Interviewer: How does a binder grip a surface where hydrophobic side chains lie among charged ones, beside a glycine-rich loop offering mostly backbone? That is the problem posed by this Ig-like domain-containing protein from Kitasatospora.

The target is: MRRISTALTALAATAATLLPASAGAADFGRPGAAADPNPNFAVDCATTGGGVQQTESWLFKPAPSTDGRSVSATHRTSYRGCSGSAKSTLNQNAPVTWNSSCTDPFPDSTTETVTYTWDTGDTTTVNFDKVTVTKEAGGNVIRFRMKSTGTVTAGSGVGKAVTRNTLFDPVGSGCDKDSTEVFGVTADFTIG

The starting minibinder, of 63 residues, is: MVEELGFDLDNSKLVWQYHKSYPNSDSYVYVYRDKDDEERRLLVSIAVYNSGTIEVELDLWEA

Modelled complex:
């Protein structure tokens, strides 16, 4: 079971009055009341209006190397403040393997299957049949734009279209290490 | 006894941070990794609204 601790200033009264203790994490740790599939399930997890950010990461073991090497890559998702049928999801995929270099840590084109567990107890299995990665230069930094499209294939919302658009930071100082985690912010995620 | 998340911030290292300003808020993300167990990490997502309201979300990841 996961519980939320709020870490704030030394002023206990400030912490008690200003912070929601538990939003999306309150649904962690109790094994599910499995929901009956909701065929009308739909969500929108955009960051354009501000608020709590939608994030993703990839944990690499080993980290990408300068010349490229086989890595085990684990995709993690933390979406908060979604609208529609659910507010939040926390997900970790099973590892997948690819050849990864520090300048090209992600395949240019691939597929992915993700089963999201939402705060409502709904699950959505999405088959992203098109995942593309392009480089975006900005300042002295190259980031990786991962755009994905797919369809819900099981659970709530079967048949609905899914899009996902996340900008990942470079590998940076994690290059050539025993492991590294590459983080990104998701600009858009929609089901339906 | 309430089980906290069990994450010791004093025994952790900041491994990623993010900030963006919006018209009505500032958004922050901080990720901390446990110094003794690389599989444990805490993601802290904070929105500070112009109204003075602060929203905090915590996501603990563990093996």
């Amino acid at each position: 079971m996961r519980r939320i601790s709020t870490a704030l200033t030394a002023l206990a009264a400030t912490a008690a009055t200003l912070l929601p203790a538990s939003a999306g994490a309150a649904d962690f740790g109790r094994p599910g009341a499995a929901a009956d599939p909701n065929p009308n399930f739909a969500v929108d997890c955009a960051t354009t209006g501000g608020g709590v950010q939608q994030t993703e990461s990839w944990l690499f073991k080993p980290a990408p190397s300068t010349d490229g090497r086989s890595v085990s890559a684990t995709h993690r998702t933390s979406y908060r403040g979604c609208s529609g049928s659910a507010k939040s999801t926390l997900n970790q995929n099973a590892p997948v393997t690819w050849n990864s270099s520090c300048t090209d840590p992600f395949p240019d084109s691939t597929t992915e299957t993700v089963t999201y567990t939402w705060d409502t107890g709904d699950t959505t299995t999405v088959n992203f049949d098109k995942v593309t990665v392009t480089k975006e230069a900005g300042g002295n930094v190259i980031r990786f734009r991962m755009k994905s499209t797919g369809t819900v294939t099981a659970g709530s919302g079967v048949g609905k279209a899914v899009t996902r658009n996340t900008l990942f930071d470079p590998v940076g100082s994690g290059c050539d290490k025993d492991s590294t985690e590459v983080f990104g912010v998701t600009a858009d995620f929609t089901i339906g | 006894m309430v089980e906290e998340l069990g994450f010791d911030l004093d025994n952790s290292k900041l491994v990623w941070q993010y900030h963006k300003s919006y018209p009505n808020s500032d958004s922050y993300v901080y990720v901390y990794r446990d110094k003794d167990d690389e599989e444990r990490r805490l993601l802290v997502s904070i929105a500070v609204y112009n109204s003075g309201t602060i929203e905090v979300e915590l996501d603990l990841w563990e093996a």

Designer: Each candidate carries replacements in the binder and is compared with the incumbent, the best design so far. Structures and binding outcomes alike are computed, not measured.

Interviewer: Binder Tyr18 rests against target Gln53 and Val185. What does Y18A do?

Designer: Predicted affinity is much lower. Alanine only grazes Val185 and loses Gln53, so the ring probably supplies important packing.

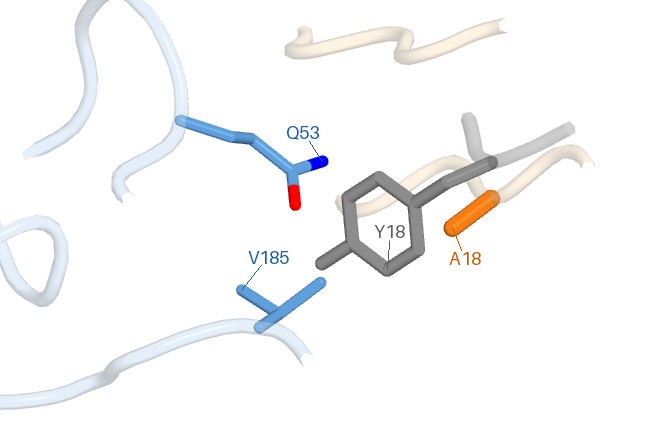
Y18A beside target Gln53 and Val185, with the old side chain gray, the new one orange and target residues blue. The close-ups each come from a single predicted structure, whose polar contacts are dashed; the text follows the consensus of the predictions, so the two can differ.

Interviewer: What about S45W with E57D? Ser45 hydrogen-bonds to the target's Gln53 backbone, and Glu57 meets its Val52 and Arg80.

Designer: Computed binding goes down. Trp45 spreads over target Val52, Thr55, Ser78 and Arg80, and Asp57 forms a salt bridge with Arg80, but binder Ser27 loses Gln53. The bulk may disturb neighbouring contacts, though neither replacement is isolated.

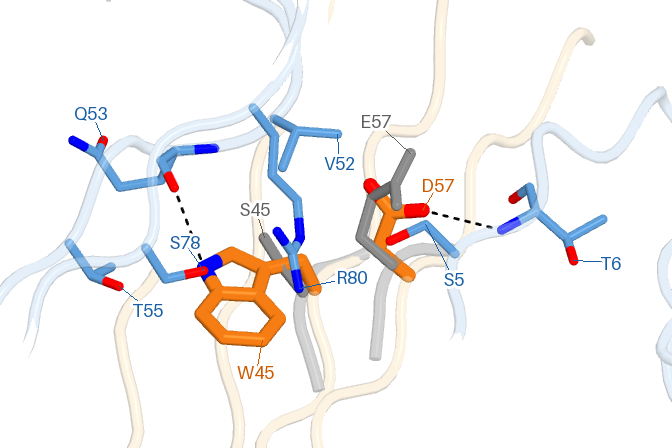
S45W and E57D among target Val52, Gln53, Thr55, Ser78 and Arg80.

Interviewer: Binder Arg41 bonds to target Ser57 and pairs with Glu181, close to the target's like-charged Arg76. And R41Y?

Designer: It scores below the incumbent. Tyrosine merely leans on Glu181, and a large ring may suit this polar spot poorly.

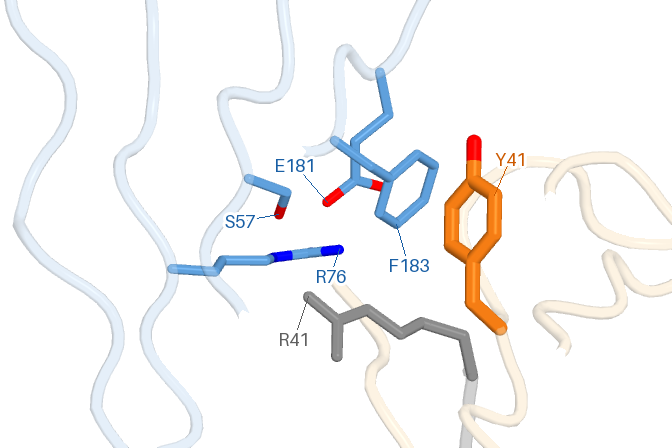
R41Y near target Ser57, Arg76 and Glu181.

Interviewer: D59F replaces an aspartate that bonds to target Ser78, pairs with Arg80 and touches Leu90. What happens?

Designer: It is predicted to diminish binding. Phenylalanine still touches those residues, but the pose shifts. Packing apparently cannot make up for the lost hydrogen bond and salt bridge.

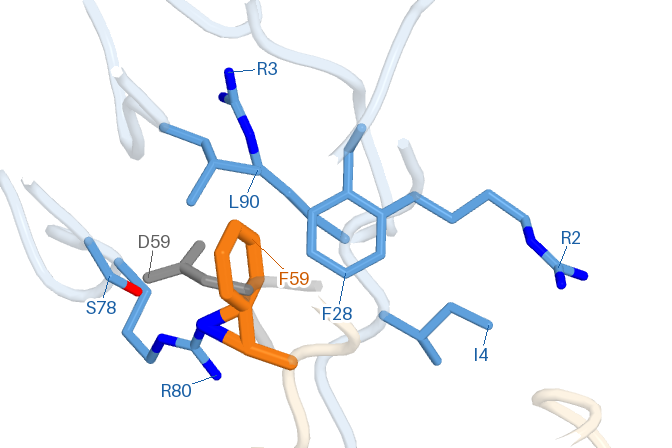
D59F beside target Ser78, Arg80 and Leu90.

Interviewer: And G52S with I54S, at fourth-strand positions with no lasting target contact?

Designer: Predicted affinity is about the same. The serines only brush target Leu8, Ala10 and Ala12, and the starting design stays.

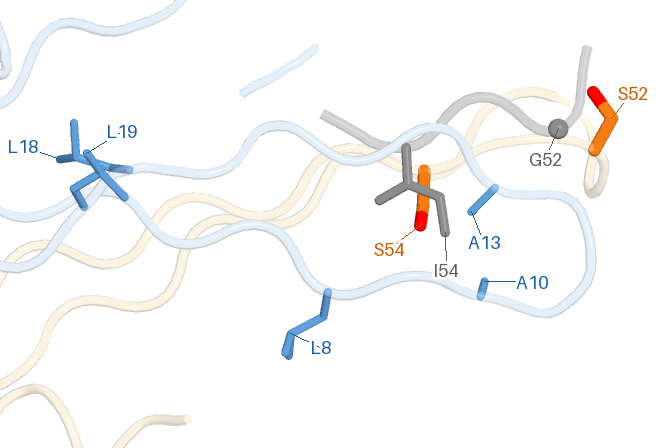
G52S and I54S near target Leu8 and Ala10.

Interviewer: Binder Trp16 bonds to target Asp169 and covers Phe183 and Val185, while binder Tyr18 meets Gln53 and Val185. How does W16A with Y18F fare?

Designer: It scores far below the incumbent, with no reliable pose to inspect. Losing tryptophan's broad hydrophobic face is a plausible cause, but the tyrosine hydroxyl disappears too.

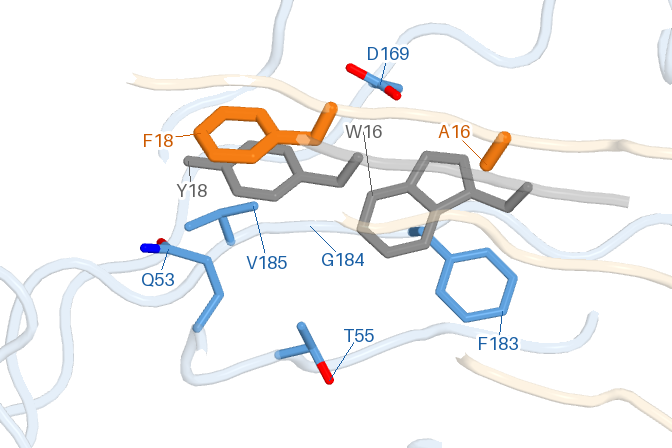
W16A and Y18F with target Gln53, Asp169, Phe183 and Val185.

Interviewer: What of S27L with E55L? Ser27 bonds to the target's Gly51 backbone and Gln53, and Glu55 touches its Val52.

Designer: Computed binding goes down sharply, and the binder cannot be placed with confidence. Leucines cannot make side-chain hydrogen bonds, which may matter beside this loop, although the blame cannot be divided.

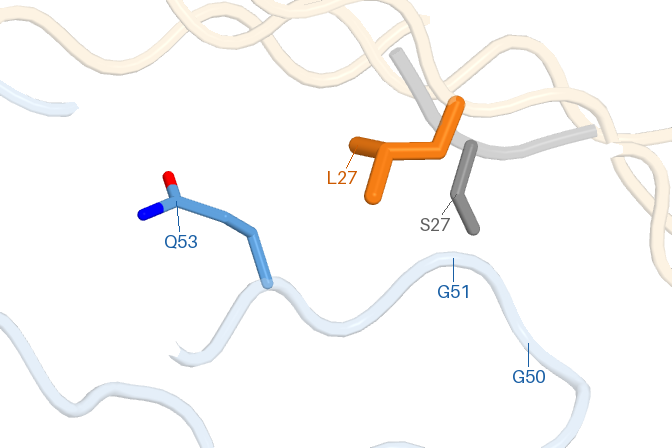
S27L beside target Gly50, Gly51 and Gln53.

Interviewer: In the binder's loops, Glu39 pairs with target Lys61, while Ala63 has no regular partner. What about E39D with A63P?

Designer: Predicted affinity is higher, making this the incumbent. Asp39 keeps the salt bridge and Pro63 gains no partner, so the contacts don't explain the improvement.

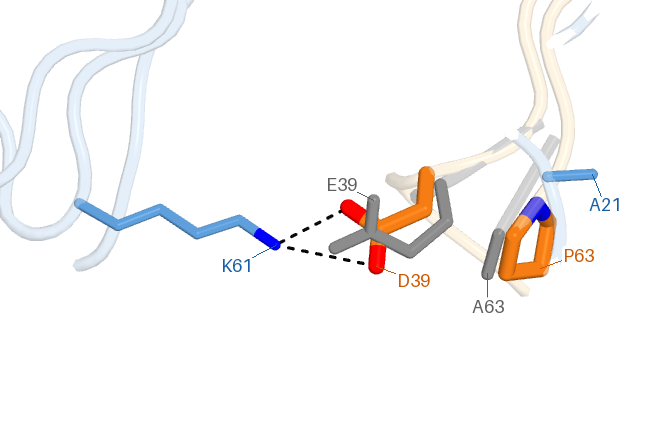
E39D and A63P with target Ala21 and Lys61, the old binder overlaid on the new pose.

Interviewer: And Y18R with V56I? Tyr18 lies against target Gln53 and Val185, and Val56 skims target Thr6, Ala7 and Leu8.

Designer: This is expected to be a much weaker binder. Arg18 pairs with target Asp169 but approaches its Arg143, while Ile56 makes a backbone hydrogen bond with Leu8. Ring loss and charge repulsion may outweigh those gains.

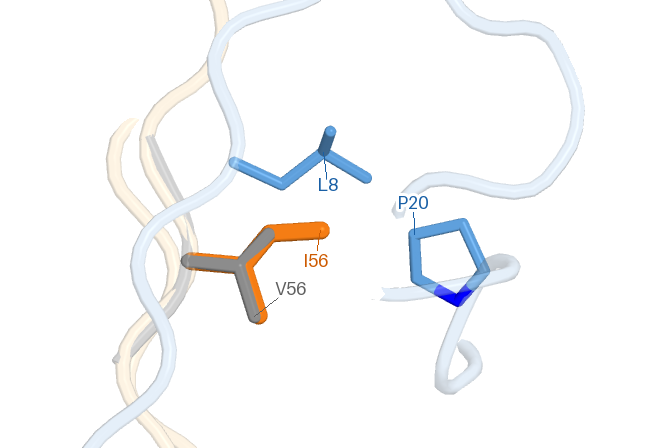
V56I near target Leu8 and Pro20, the old binder overlaid on the new pose.

Interviewer: Binder Arg41 still engages target Ser57 and Glu181, next to Arg76. What does R41S do?

Designer: Computed binding goes up, and Ser41 is carried forward. It hardly reaches Arg76 or Glu181, while binder Tyr22 and Ser27 regain contacts with target Gln53. Serine probably relieves the repulsion without tyrosine's bulk.

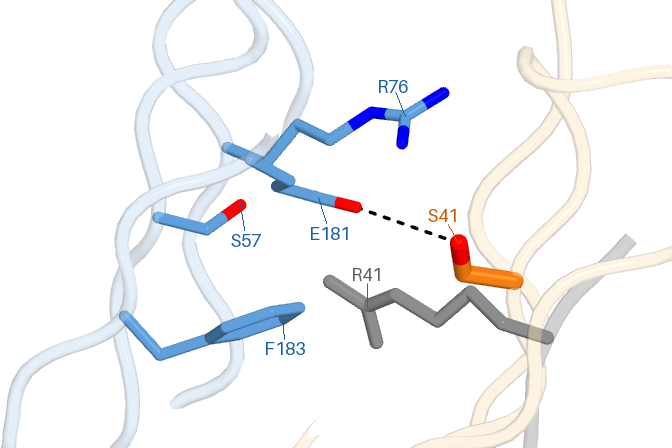
R41S near target Ser57, Arg76 and Glu181.

Interviewer: Consider Y22H with W61D. Tyr22 meets target Gly49, Gly50 and Gln53, and Trp61 lies across target Ser57, Arg76, Thr77, Ser78 and Leu90.

Designer: Predicted affinity is far lower, and no trustworthy pose emerges. Stripping large aromatics from both ends of the interface likely costs too much packing, though either could dominate.

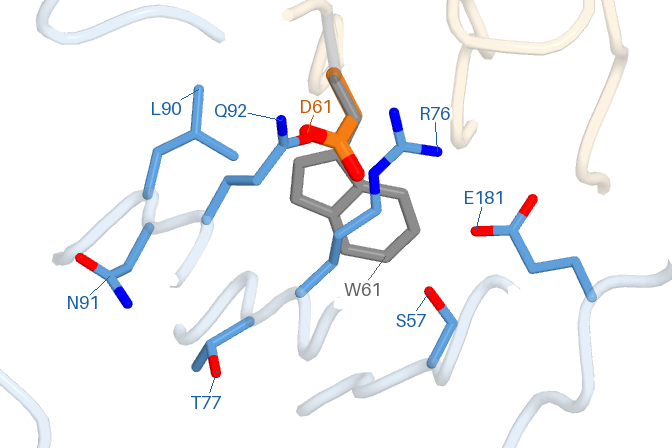
W61D with target Ser57, Arg76, Thr77 and Leu90, the variant overlaid on the earlier pose.

Interviewer: What about S27K with L58Y? Ser27 bonds to target Gly51 and Gln53, and Leu58 has no consistent contact.

Designer: The pair is predicted to boost binding, and both are kept. Lys27 bonds to the backbone of target Thr47, Gly49 and Gly51 and lies along Val52 and Gln53, whereas Tyr58 just brushes target Arg80. Lysine's reach and amino group plausibly suit the loop's carbonyls, but Tyr58 may contribute.

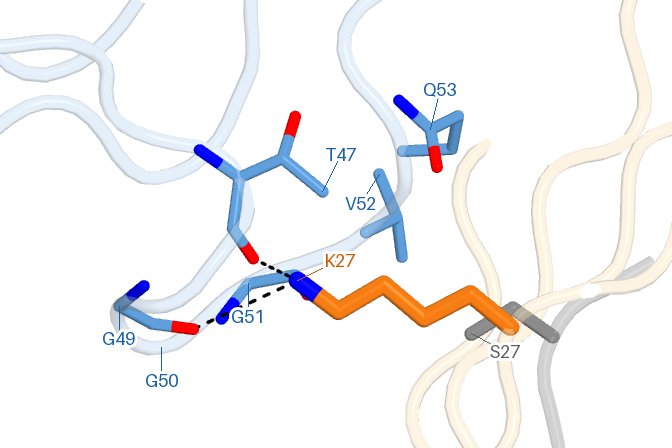
S27K beside target Thr47, Gly49, Gly51, Val52 and Gln53.

Interviewer: Binder Tyr30 makes no sustained target contact. Does Y30F matter?

Designer: Computed binding is essentially unchanged, and the incumbent stays. Phenylalanine finds no partner either, suggesting the hydroxyl is dispensable.

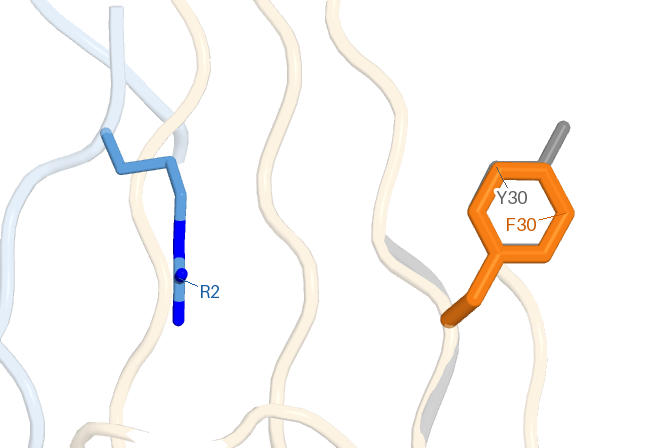
Y30F with target Arg2.

Interviewer: And K27L with Y30M, replacing the lysine bonded to the target loop and that same tyrosine?

Designer: This candidate scores below the incumbent. The pose shifts, Met30 remains unengaged, and Leu27 touches target Gly51 and Gln53 without hydrogen bonding. The lost backbone bonds are the likelier cause.

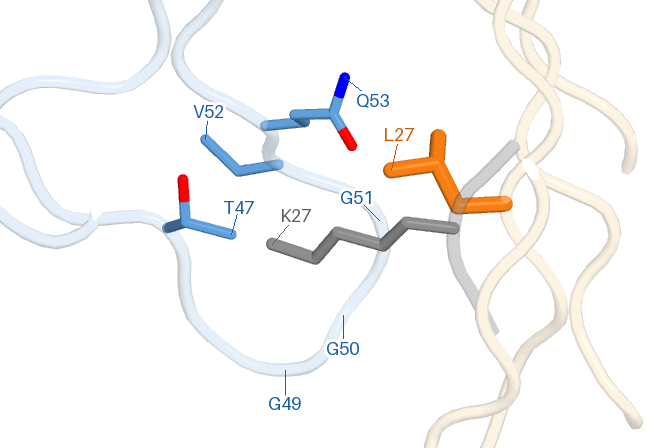
K27L beside target Thr47, Gly49, Gly51 and Gln53.

Interviewer: How about L5W with Y18L? Leu5 now lacks a stable contact, and Tyr18 still covers target Gln53 and Val185.

Designer: Predicted affinity is lower. Trp5 reaches target Ile4, but Leu18 scarcely meets Val185. Hydrophobicity alone seems insufficient at position 18, although Trp5's effect is not separated.

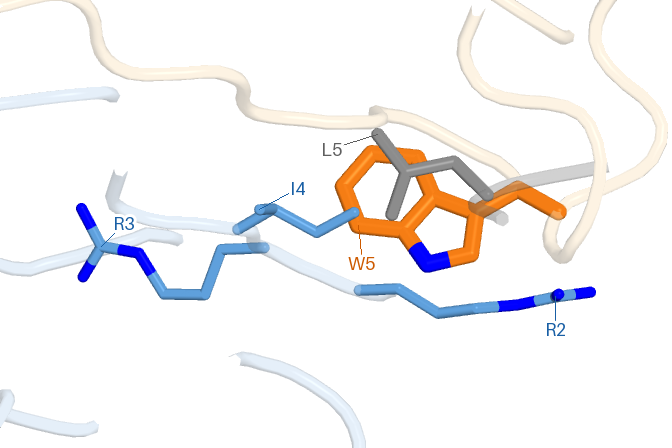
L5W near target Arg2, Arg3 and Ile4, the old binder overlaid on the new pose.

Interviewer: What follows from A47H with V56I? Ala47 sits against target Val52, and Val56 grazes target Ile4 and Leu8.

Designer: Computed binding goes down steeply. His47 only skims target Gly51, and Ile56 makes a backbone bond with target Thr6. The pose shifts, and binder Lys27 loses its bonds to target Thr47 and Gly49. Histidine may crowd the loop, but V56I appears in both this and an earlier large drop, so it remains suspect.

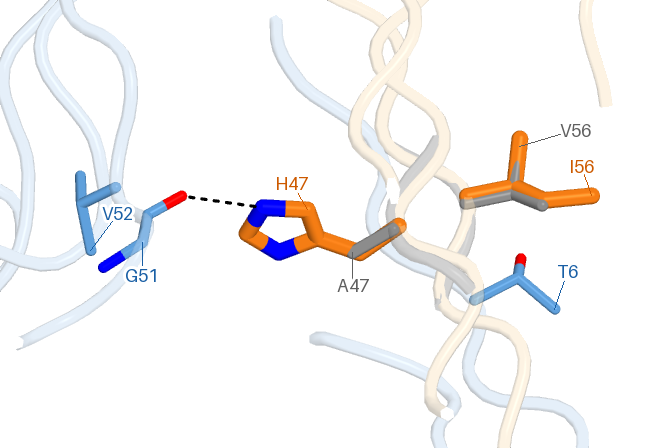
A47H and V56I with target Thr6, Gly51 and Val52, the old binder overlaid on the new pose.

Interviewer: And K27G with D39E? Lys27 holds the target loop's backbone, while Asp39 engages target Lys61 and Arg76.

Designer: It is expected to be a weaker binder. Glu39 keeps those partners and adds target Leu59, but Gly27 hardly reaches the loop and the pose moves. That again suggests the lysine matters.

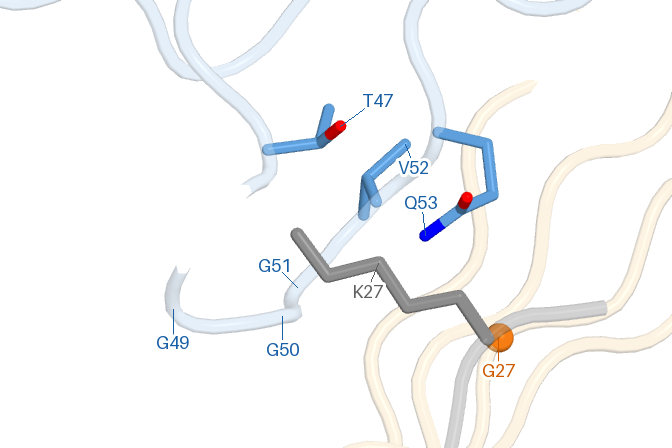
K27G beside target Thr47, Gly49, Gly51 and Gln53.

Interviewer: Which design comes out best overall?

Designer: The one carrying E39D, A63P, R41S, S27K and L58Y. It scores far above the start, with a confidently predicted interface.

Its sequence is: MVEELGFDLDNSKLVWQYHKSYPNSDKYVYVYRDKDDEDRSLLVSIAVYNSGTIEVEYDLWEP

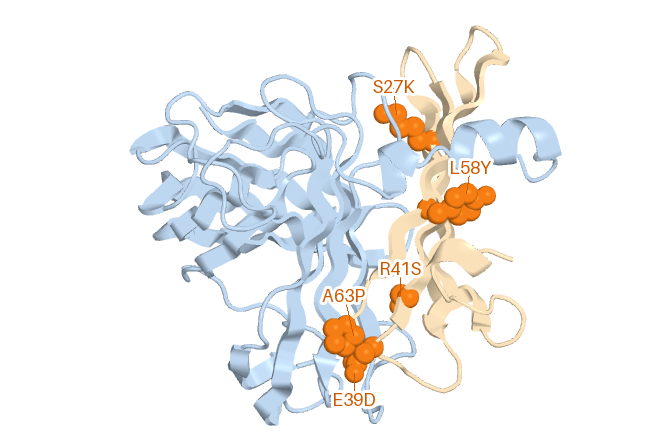
The final complex, with the target pale blue, the binder pale orange and side chains that differ from the start as orange spheres.

Interviewer: So what does this target want from a binder?

Designer: The predictions favor large aromatics: binder Trp16 over target Phe183 and Val185, Tyr18 on target Gln53 and Val185, Tyr22 beside the glycine-rich loop, and Trp61 across target Arg76 and Leu90. Of these, only Tyr18 is tested alone.

They also favor a long hydrogen-bond donor at binder position 27 for the loop's backbone, a small polar residue at 41 near target Arg76 and Glu181, and acidic residues at 59 and 39 facing target Arg80 and Lys61, respectively. They disfavor rings at binder positions 41 and 59 and, on the less certain evidence of paired replacements, leucine or glycine at 27, bulk at 45 or 47, and isoleucine at 56.